Student: The target is the DUF4265 domain-containing protein from Mycolicibacterium.

Target sequence: MTRERFDTLGPPPGTRPRGALPMRFEIDTDDEHSWPPANSETLWVLPEPEARTYRVLSIPVLADGIAVNDTVLGEFANDNLMFKGKITSGGHSTIRIFIDHQVEEGILTERIAAIISEVEAAGCTVRRSGWDLIVAVDIPTLDAYEHVYDDCLIPRGEAGELAVESACMTFDT

Starting minibinder: MRRERRGERERRRERRREDGLLIDAREVIRENPDLIDPNSPNALPEAISVLVEVYRARLRELAAR

Tutor: All structures and binding effects discussed here are computed, with no measurement behind them.

Student: The first round is N39L, at a binder loop residue with no lasting target contact. What happens?

Tutor: The calculation is indifferent, so the starting design remains the incumbent. Leucine finds no steady partner either, probably leaving its greasy side chain nothing to contribute.

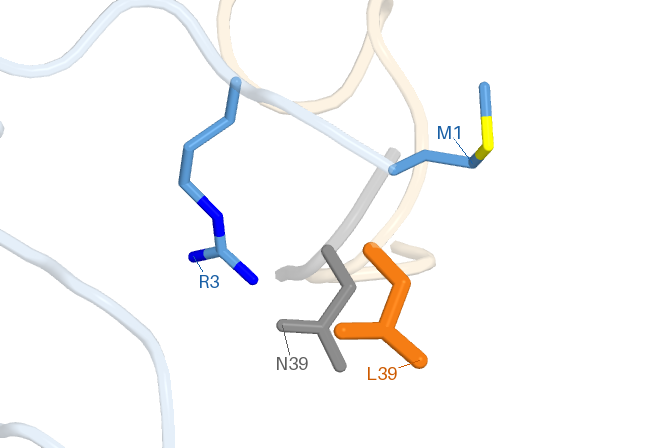
N39L near target M1 and R3, with the old side chain gray, the new one orange and target residues blue. These views use one predicted model apiece and draw its polar contacts as dashes; some don't hold up in repeat predictions, and the text doesn't count them.

Student: V52 in the binder's third helix rests against target D100, G160 and L162. What about V52Y?

Tutor: It is strongly disfavored by the calculation and dropped. No reliable binding arrangement emerges. A space that suits valine may be too tight for an aromatic ring.

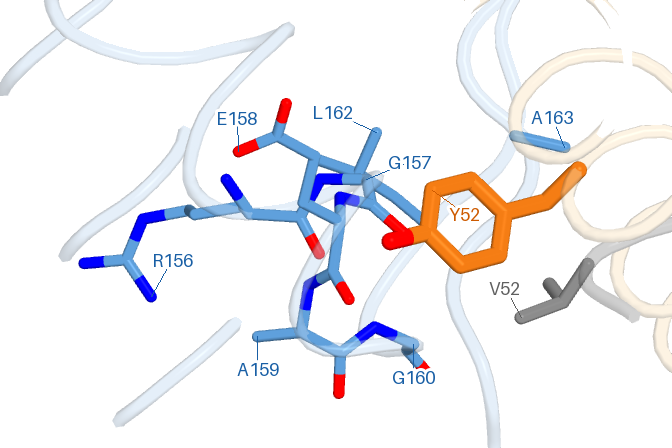
V52Y laid onto the earlier pose, near target G157, E158, G160 and L162.

Student: Binder R26, in the second helix, lies against target D28, forming a salt bridge and a hydrogen bond to its backbone. How does R26K fare?

Tutor: About evenly, and the incumbent stays. Lysine preserves both bonds and leans on target D30, so it appears to do the same job.

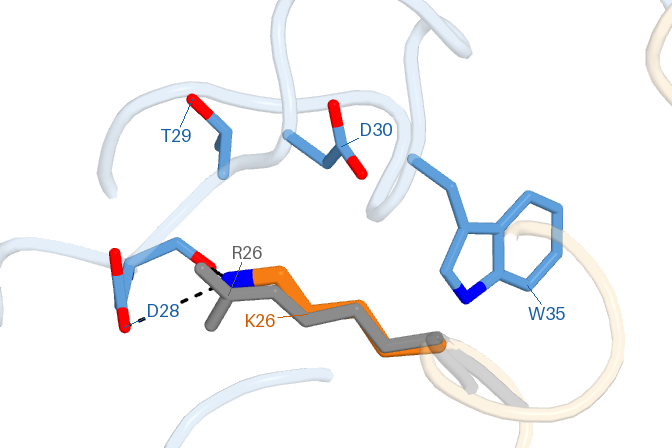
R26K beside target D28, D30 and W35.

Student: And R17V, in the first helix, where the binder has a backbone hydrogen bond with target Y145?

Tutor: The calculation disfavors it heavily, so R17 stays. The complex cannot be modelled with confidence. That lone bond explains little, but valine branches close to the backbone and may unsettle the helix.

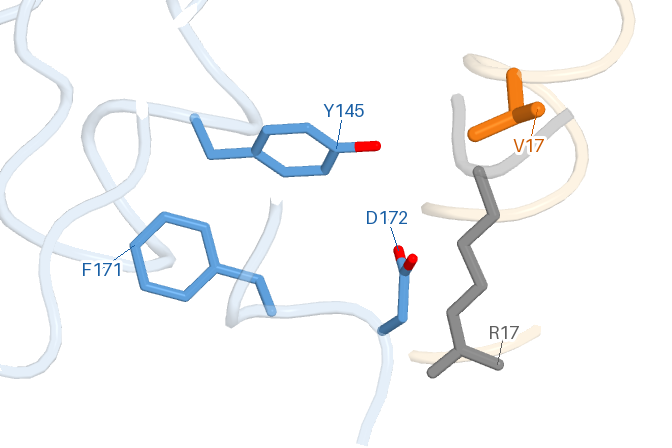
R17V laid onto the earlier pose, near target Y145, F171 and D172.

Student: Next come R16K and L59F together. Binder R16 nestles against target Y145, E146 and Y149, has a backbone hydrogen bond with Y145, and forms salt bridges with E146 and D150. L59, in the third helix, touches target G157 and E158.

Tutor: The pair is strongly disfavored and discarded. With no dependable pose, I can only speculate: lysine may fail to reproduce arginine's network, or phenylalanine may be too bulky. Their effects cannot be separated.

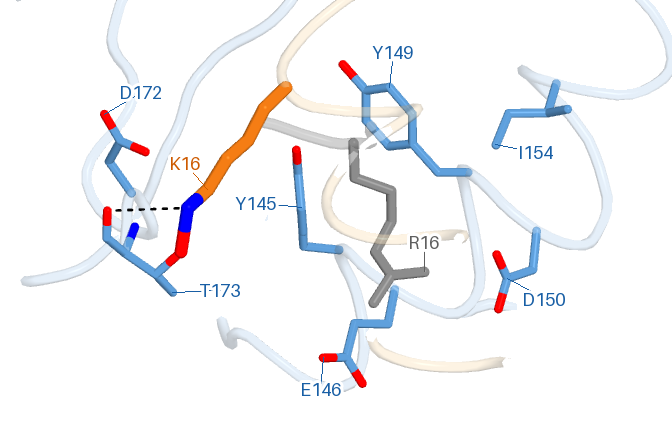
R16K among target Y145, E146, Y149 and D150.

Student: What about P41L with I48G? The binder's loop proline has no steady contact, while I48, in the third helix, sits on target F98 and L133.

Tutor: This combination is disfavored by the calculation and left behind. L41 and G48 only graze the target, the binder shifts, and its L44 leaves target W35. Glycine plausibly empties a hydrophobic contact and loosens the helix, though losing the proline could also matter.

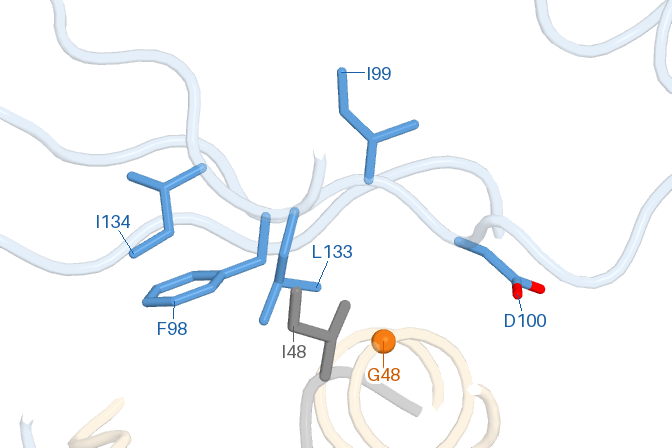
I48G near target F98, L133 and I134.

Student: Binder Y55, also in the third helix, covers target G157, L162, A163 and V164. Where does Y55I land?

Tutor: The calculation disfavors it, and tyrosine stays. Of those partners, isoleucine keeps only A163, and salt bridges to target E146 and D28 disappear elsewhere. The broad ring probably spans a surface that isoleucine cannot.

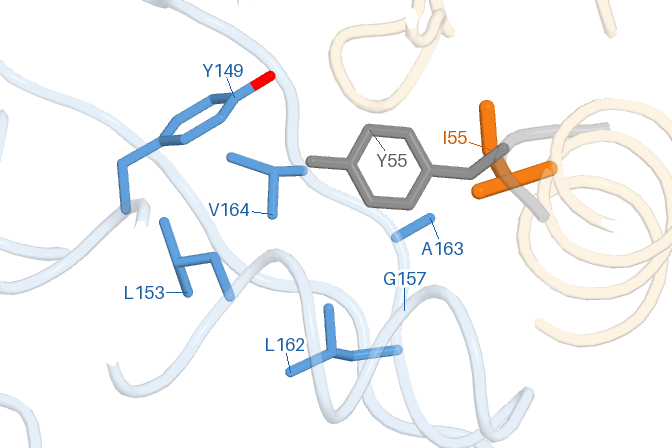
Y55I against target G157, L162, A163 and V164.

Student: Binder P33, in the second helix, just brushes target H33. What does P33S do?

Tutor: It is favored by the calculation and becomes the incumbent. Serine settles more closely against the histidine. That is a small change in contact, so relieving proline's constraint on the helix may also contribute.

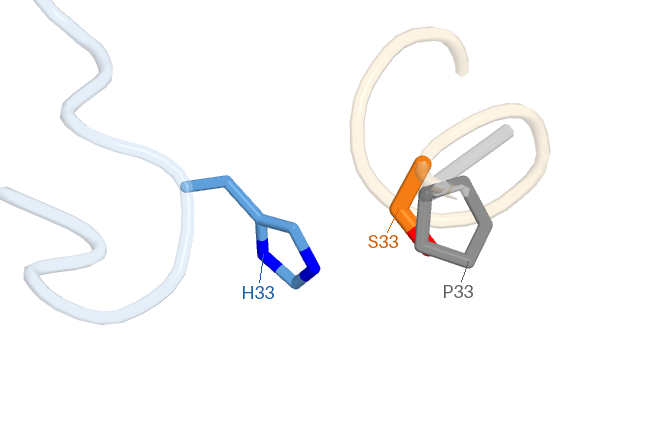
P33S beside target H33.

Student: Now R17A with R26E. In this incumbent, binder R17 only skims target Y145 and D172, while R26 retains its bonds to target D28.

Tutor: The calculation has no real preference, so neither is kept. A17 grazes Y145, and E26 gives up D28 to lie against target D30, despite their like charges. Apparently neither arginine is essential, although the two effects could offset each other.

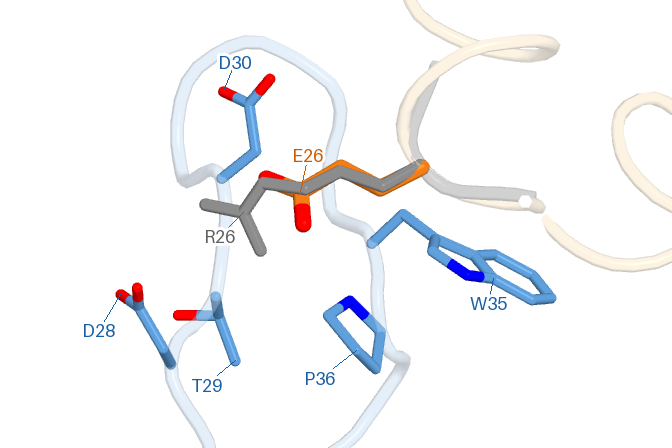
R26E near target D28, D30 and W35.

Student: Binder A25, in the second helix, tucks against target W35 and F98 and has a backbone hydrogen bond with E165. How is A25T received?

Tutor: Neutrally, and alanine stays. Threonine keeps those contacts and adds hydrogen bonds to W35 and E165, while binder R30 loses its salt bridge to target D30. Polar groups must shed water to pair up, which may cancel the benefit.

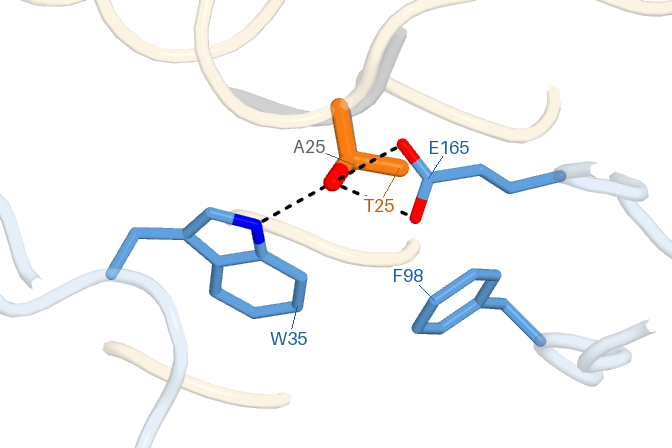
A25T among target W35, F98 and E165.

Student: What if R17E reverses the charge at that light contact with target Y145 and D172?

Tutor: It is neither favored nor disfavored, and the incumbent holds. Glutamate has no steady partner, and binder S33 loses its packing on target H33. Since alanine and glutamate are both tolerated, valine's trouble more likely reflects its branched shape than the missing charge.

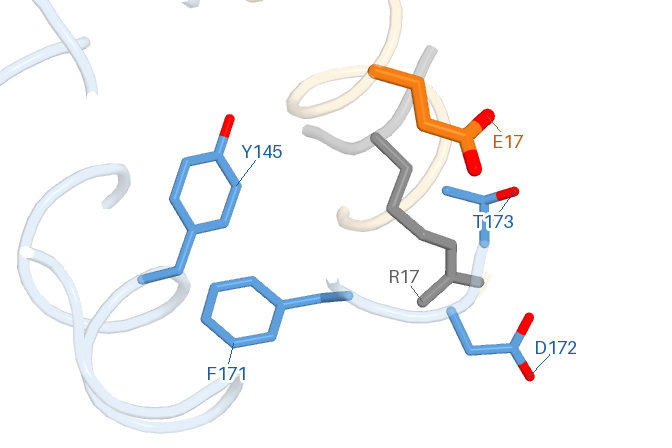
R17E near target Y145, D172 and T173.

Student: Binder R30, in the second helix, has a salt bridge with target D30 and touches H33. What of R30H?

Tutor: The calculation rates it about level, so it is not adopted. Histidine keeps the H33 contact without the salt bridge, suggesting that this charge pair adds little.

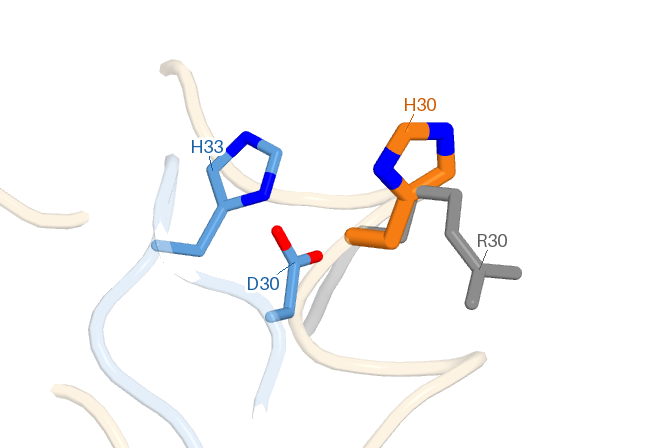
R30H beside target D30 and H33.

Student: Its neighbor in the binder, I29, leans on target W35. Does I29V matter?

Tutor: Not appreciably in the calculation, and isoleucine remains. Valine still reaches the tryptophan, so the extra carbon seems dispensable.

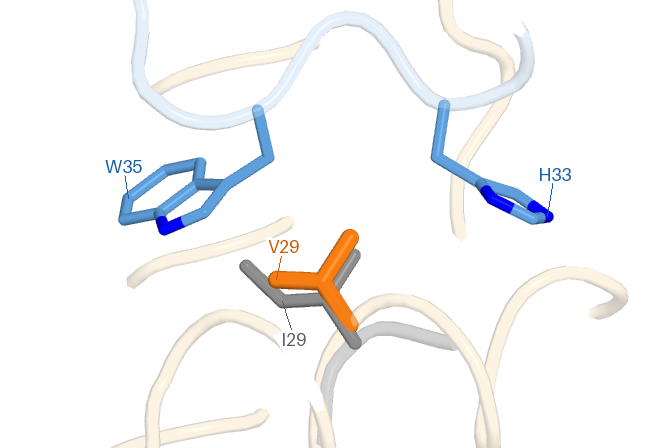
I29V near target H33 and W35.

Student: S49D and L51I come together in the binder's third helix. S49 hydrogen-bonds to target Q102, and L51 lies on W35 and F98.

Tutor: The calculation favors this pair, making it the new incumbent. D49 contacts and hydrogen-bonds to both H101 and Q102, despite the like charge of nearby target D100. I51 keeps both aromatic partners, while binder L44 gains target P37 and I48 gains I134. Richer hydrogen bonding or a snugger fit could be responsible, but neither substitution is tested alone.

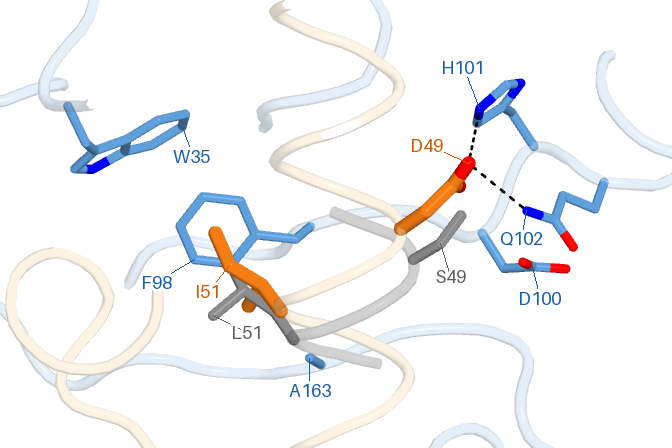
S49D and L51I near target W35, F98, D100, H101 and Q102.

Student: How about L22M with I29V? Binder L22, at the end of the first helix, has no steady contact, and I29 still rests on target W35.

Tutor: They are disfavored by the calculation and set aside. V29 keeps W35, and M22 reaches target Y145, Y149, V164, E165 and S166. However, binder R12 loses its salt bridge to D150, R15 leaves I154, and R16 stops packing on Y145. Because I29V was neutral on the previous incumbent, methionine is the likelier cause, perhaps displacing the first helix as it wedges in.

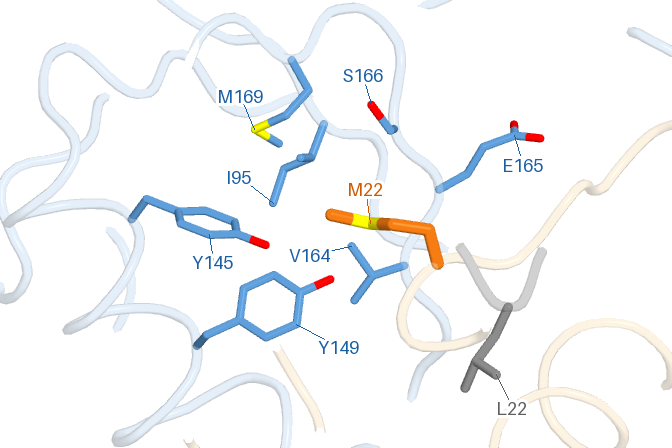
L22M among target Y145, Y149, V164, E165 and S166.

Student: Binder L44, in the third helix, meets target W35, P37 and W131. What comes of L44I?

Tutor: The calculation is again indifferent, so leucine stays. Isoleucine holds P37 and W131 and trades W35 for E4, apparently an even exchange.

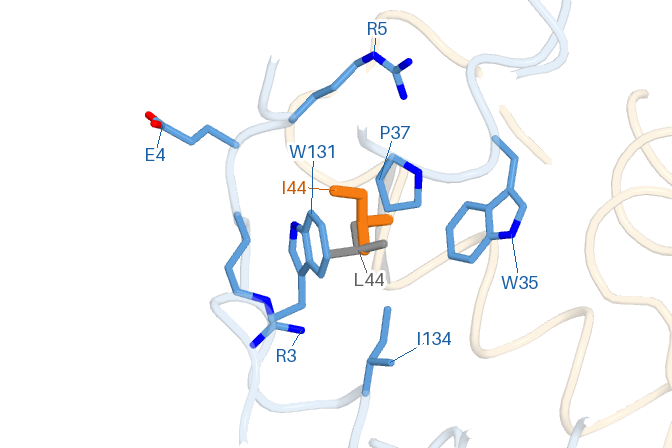
L44I near target E4, W35, P37 and W131.

Student: Which design is best overall?

Tutor: The incumbent carrying P33S, S49D and L51I. It is favored over the start, and its interface is predicted with confidence.

Final sequence: MRRERRGERERRRERRREDGLLIDAREVIRENSDLIDPNSPNALPEAIDVIVEVYRARLRELAAR

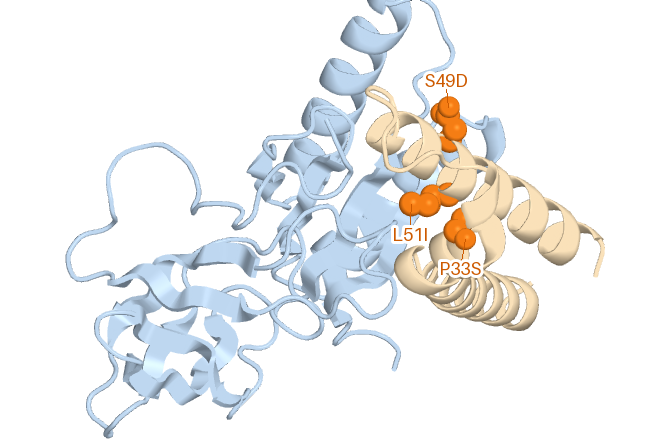
The final complex, with the target pale blue, the binder pale orange and side chains that differ from the start as orange spheres.

Student: So what does this target want from a binder?

Tutor: The predictions favor a hydrophobic face over target W35, F98, W131, L133 and I134, supplied by binder A25, I29, L44, A47, I48 and I51. Conservative swaps are tolerated at 29 and 44. Position 52 suits compact valine, while 55 suits a broad tyrosine across target L162 to V164.

Around that core, they favor aspartate at 49, facing target H101 and Q102, together with isoleucine at 51, and serine over proline at 33. Binder R12, R15 and R16 meet the acidic target residues E146, D150 and E158, whereas the arginines at 17, 26 and 30 appear replaceable.

The predictions argue against V52Y, Y55I and R17V, and against the pairs R16K with L59F, P41L with I48G, and L22M with I29V. Extra contacts alone do not ensure better predicted binding, especially when existing ones are lost.